Client: Which surface of the target does the binder cover?

Consultant: The target is a single-stranded DNA-binding protein from Acidithiobacillus. The binder, a nanobody, covers a short helix, the edge of a neighbouring strand, a small loop and the C-terminal tail. Every structure and binding effect here is inferred by computation, not observed.

Client: These are the sequences, each numbered sequentially, without an antibody numbering scheme.

Target: MSINRVSLLGHVGQNPEVRHTASGGKVANISIATNEAYKDTDGKRQERTEWHRVTAWGRLAGILQEYVHKGDQLYVSGHLQTRRWTDAQGIERFTTQIVAERMELLGGRKGKAMPEAFDPQPPVEDPEILF

Starting nanobody: QVQLVESGGGLVQAGGSLTLSCVASGRTEDIDIMGWFRQAPGKEREFVAAINWETGSTNYADSVKGRFTISRDDAKNTVYLQMNSLKPEETAVYYCAARAVLESGRTYEIKNYWGQGTQVTVSS

The first variant has A to V at position 98, R to K at position 106 and I to F at position 110, all in CDR3.

Consultant: Computed binding is about unchanged. K106 keeps the backbone hydrogen bond to target L105 but loses the salt bridge to target E104, while F110 still rests on target L60. That salt bridge may be dispensable. The starting design remains the incumbent, our best so far.

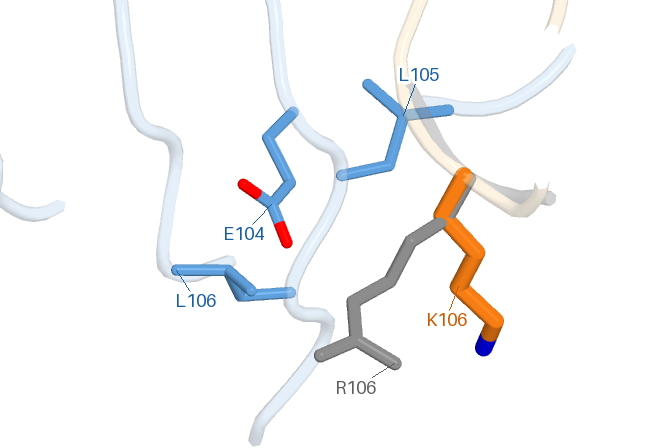
R to K at position 106 near target E104, L105 and L106, with the old side chain gray, the new orange and the target blue. In every panel, a dashed line is a polar contact in that particular model; the text follows the consensus of the predictions, so the two can differ.

Client: What about E to W at position 109, in CDR3?

Consultant: Predicted binding holds steady. Either side chain lies against target R102, so the ring offers no evident advantage.

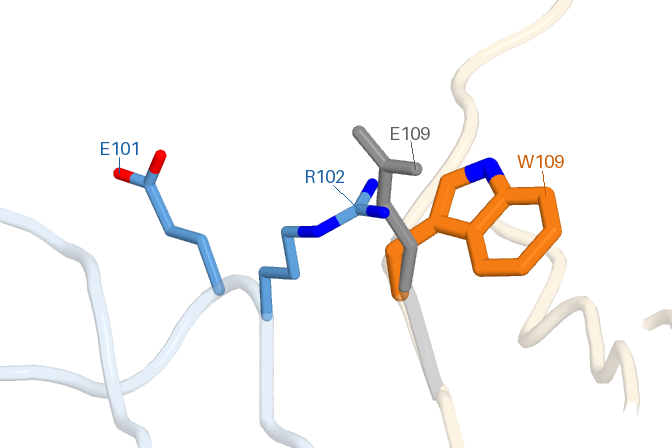
E to W at position 109 near target E101 and R102.

Client: And D to W at position 30, T to H at position 55 and R to L at position 99, one per CDR?

Consultant: Computed binding hardly moves. W30 gives up a hydrogen bond to target R59, H55 makes one to the backbone of target G24, and L99 still meets target F131. Gains and losses may cancel.

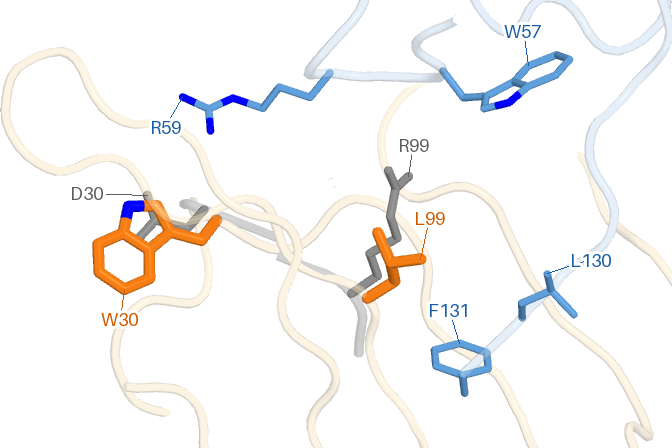
R to L at position 99 and D to W at position 30 near target W57, R59, L130 and F131.

Client: G to V at position 35, S to Q at position 57 and V to Y at position 101, again across the CDRs?

Consultant: This is predicted to weaken binding. V35 reaches target I129 and F131, but binder I33 loses its tail contacts, suggesting crowding. Q57 also drops the hydrogen bond to target S23, so the cause is uncertain.

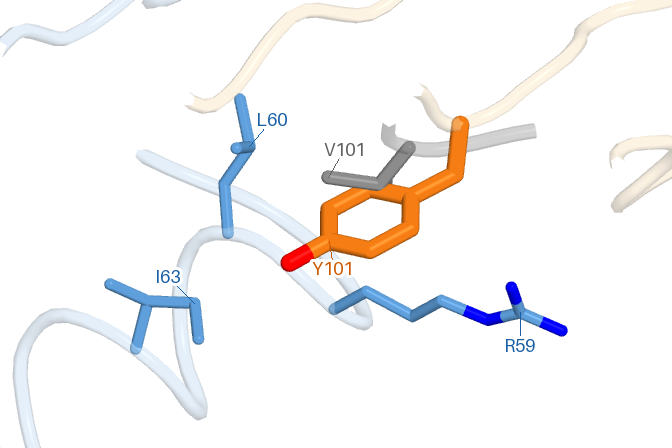
V to Y at position 101 near target R59, L60 and I63.

Client: R to K at position 99 alone?

Consultant: Computed binding goes up, making this the incumbent. Both CDR3 side chains lie against target F131, so the contacts leave the gain unexplained. Lysine keeps the charge and may fit better with its slimmer tip.

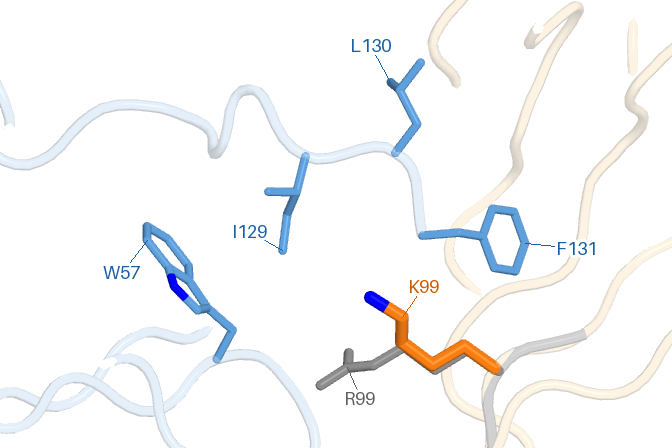
R to K at position 99 near target W57, I129, L130 and F131.

Client: I to Y at position 33 in CDR1, S to G at position 57 in CDR2 and N to Y at position 112 in CDR3?

Consultant: Together they are predicted to strengthen binding, and all three are carried forward. Y33 covers target L130 as well as F131, and Y112 settles against F131, which asparagine only brushed. G57, like the serine, hardly reaches target S23. Aromatic packing around the hydrophobic tail plausibly outweighs a lost salt bridge between binder D30 and target R59, though no substitution earns the credit alone.

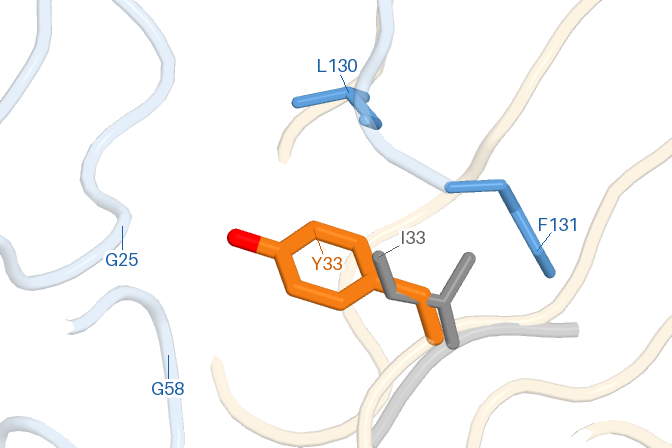
I to Y at position 33 near target G25, G58, L130 and F131.

Client: D to W at position 32 in CDR1, with A to Y at position 98 and V to E at position 101 in CDR3?

Consultant: Computed binding goes down sharply. The new glutamate forms a salt bridge with target R59 but gives up valine's packing on target L60. W32 loses aspartate's hydrogen bond to the backbone of that same arginine. Either loss could matter.

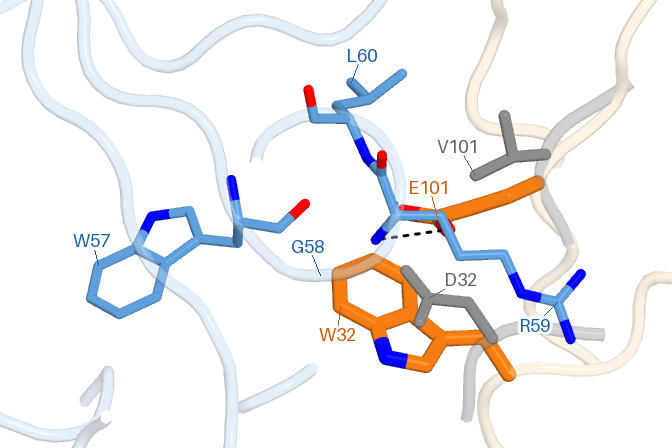
D to W at position 32 and V to E at position 101 near target W57, G58, R59 and L60.

Client: I to S at position 110?

Consultant: That is predicted to weaken binding. The backbone hydrogen bond to target E101 survives, but packing on target L60 disappears. Serine is probably too small and polar to cover that leucine.

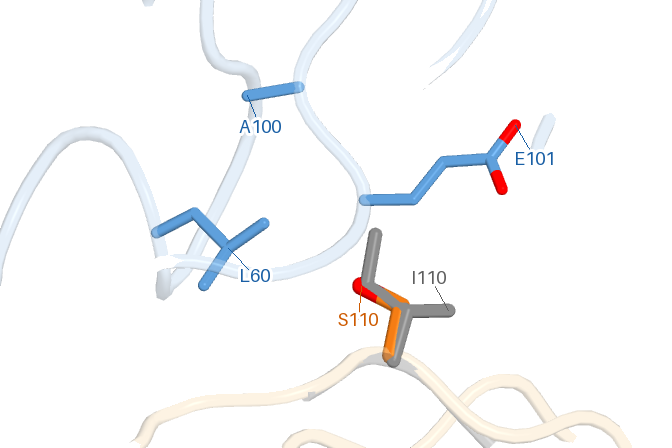
I to S at position 110 near target L60, A100 and E101.

Client: T to D at position 107, Y to H at position 108 and I to L at position 110, all in CDR3?

Consultant: Computed binding goes down. D107 gains a salt bridge to target R102 as binder E109 loses its own, and it sits near the like-charged target E104. H108 and L110 keep their predecessors' contacts, though perhaps with a poorer fit.

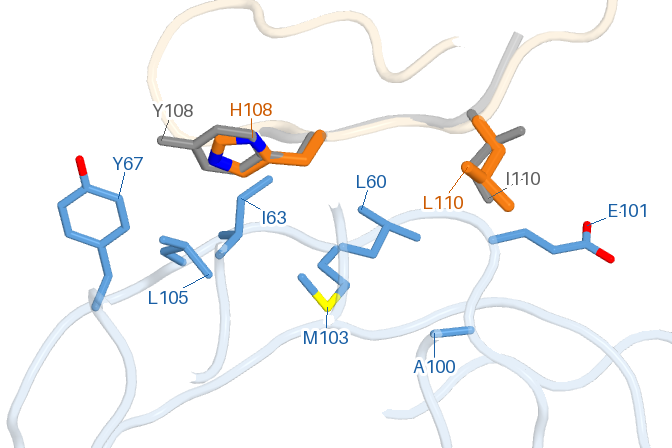
Y to H at position 108 and I to L at position 110 near target L60, I63, M103 and L105.

Client: D to F at position 32, Y to I at position 108 and I to Q at position 110?

Consultant: The set is predicted to weaken binding greatly. F32 cannot hydrogen bond to the backbone of target R59. The CDR3 backbone bonds persist, but Q110 puts a polar group against target L60, and I108 offers target I63 and L105 no ring. Each might contribute.

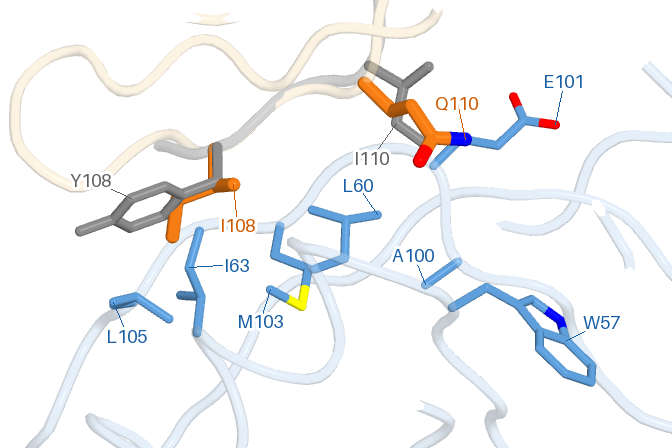
Y to I at position 108 and I to Q at position 110 near target L60, I63, E101 and L105.

Client: D to L at position 32, plus A to M at position 50 and N to F at position 59 in CDR2?

Consultant: Computed binding goes down steeply, and the nanobody cannot be placed reliably, so new contacts are unknown. Leucine cannot make D32's side-chain hydrogen bond, and the two larger CDR2 residues might crowd target L130.

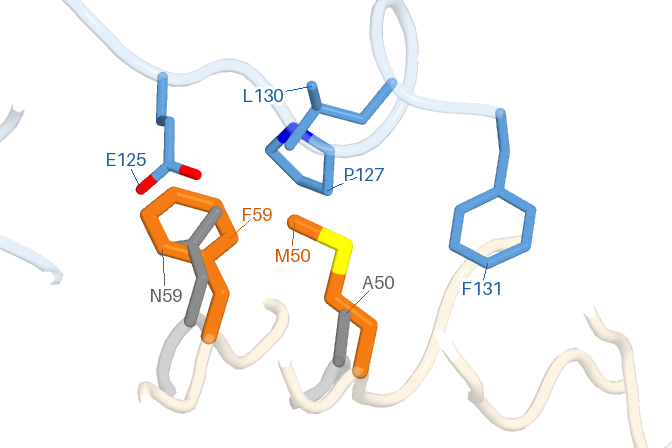
N to F at position 59 and A to M at position 50 near target E125, P127, L130 and F131.

Client: D to E at position 30 in CDR1, with N to S at position 52 and G to E at position 57 in CDR2?

Consultant: These are predicted to weaken binding. E30 keeps its backbone bond to target R59, while S52 loses a marginal contact. E57 adds hydrogen bonds to target S23 and G25 but approaches target D126, where charge repulsion may offset them.

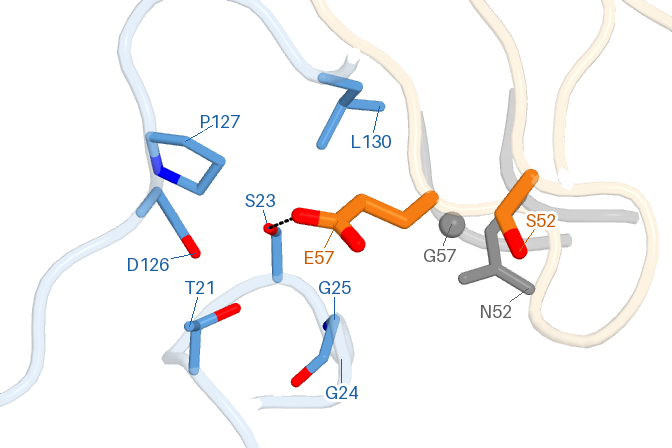
G to E at position 57 and N to S at position 52 near target S23, G25, D126 and L130.

Client: L to P at position 102, in CDR3?

Consultant: Computed binding stays level. Neither residue makes lasting contact with the target, and the loop apparently tolerates proline.

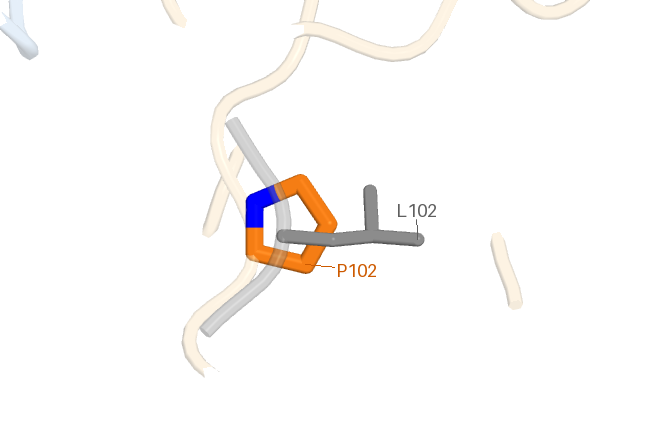
L to P at position 102, with no target residue close enough to draw.

Client: G to L at position 57?

Consultant: Computed binding goes down, although leucine packs against target S23 where glycine only grazed it. The contacts don't explain this; the CDR2 loop may prefer a small or flexible residue here.

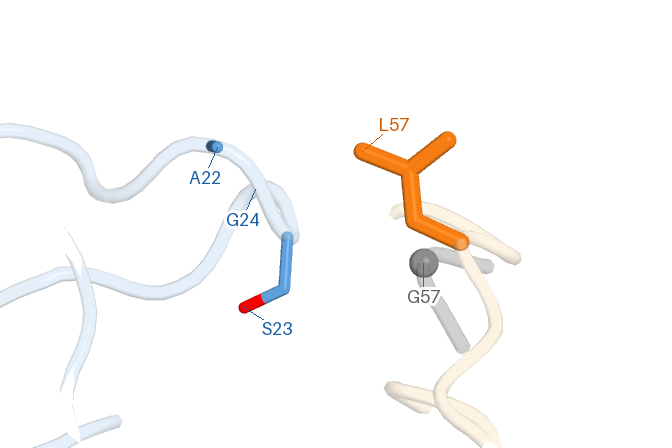
G to L at position 57 near target A22, S23 and G24.

Client: T to D at position 55 in CDR2, with R to F at position 106 and Y to R at position 108 in CDR3?

Consultant: This variant is predicted to weaken binding severely, and no dependable binding arrangement emerges. Y108 lies on target I63 and L105 in the incumbent, so a charge there seems unsuitable, but the substitutions cannot be separated.

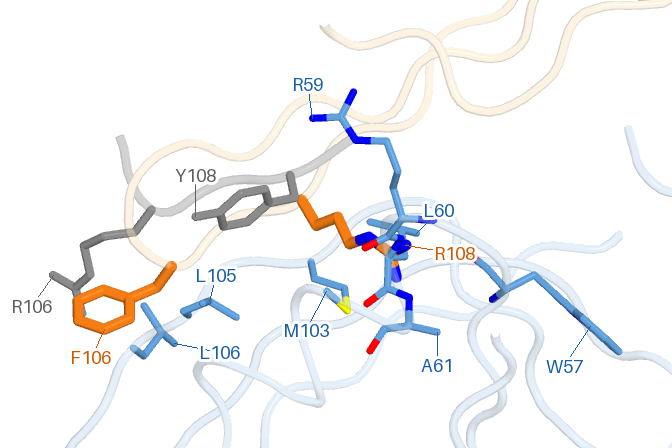
Y to R at position 108 and R to F at position 106, laid onto the incumbent's pose, near target L60, M103, L105 and L106.

Client: E to R at position 103, in CDR3?

Consultant: Predicted binding is much the same. Neither side chain steadily touches the target, which probably explains why reversing the charge matters little.

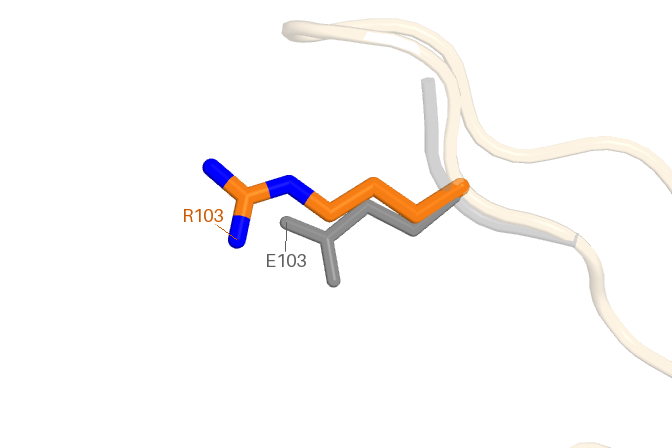
E to R at position 103, with no target residue close enough to draw.

Client: D to P at position 30, D to P at position 32 and Y to I at position 112?

Consultant: Computed binding goes down a long way. Both prolines lose contact with the target, and CDR1's hydrogen bonds to target R59 vanish. I112 also only skims target F131, so two parts of the interface suffer together.

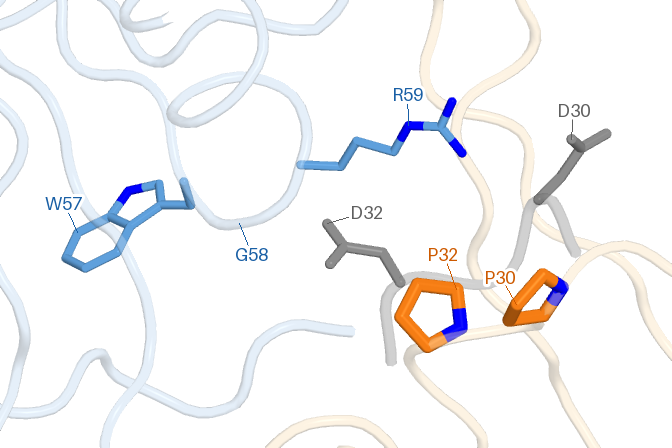
D to P at positions 32 and 30 near target W57, G58 and R59.

Client: Which design is best overall?

Consultant: The incumbent carrying Y33, G57, K99 and Y112. Its computed binding is far stronger than the starting design's, and its modelled interface is confident.

Final nanobody: QVQLVESGGGLVQAGGSLTLSCVASGRTEDIDYMGWFRQAPGKEREFVAAINWETGGTNYADSVKGRFTISRDDAKNTVYLQMNSLKPEETAVYYCAAKAVLESGRTYEIKYYWGQGTQVTVSS

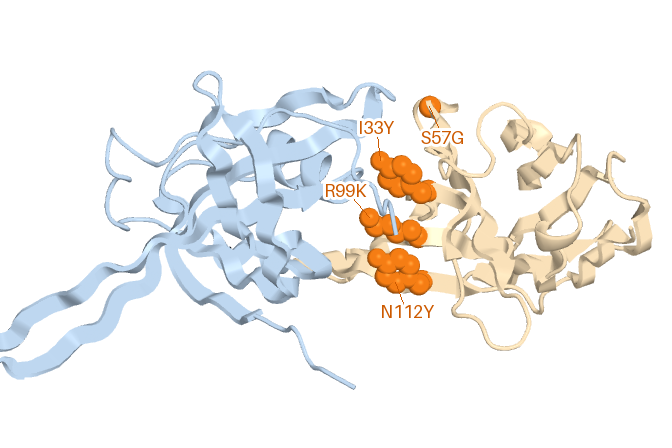
The final complex, with the target pale blue, the binder pale orange and side chains that differ from the start as orange spheres.

Client: What does this target want from a binder?

Consultant: The predictions favor enclosing the tail's L130 and F131 with binder Y33, F37, K99 and Y112. Along the target's strand, they favor backbone hydrogen bonds from binder positions 106, 108 and 110, with tyrosine at 108 covering target I63 and L105 and a sizeable hydrophobic residue at 110 covering target L60. At target R59, they favor keeping binder D32 and V101. Every variant replacing D32 has much weaker computed binding, though each includes other substitutions.

Binder positions 102, 103 and 109 look tolerant. The predictions argue against bulk at binder position 57, polar residues at 108 or 110, and prolines at 30 and 32, and against trading hydrophobic packing for a salt bridge.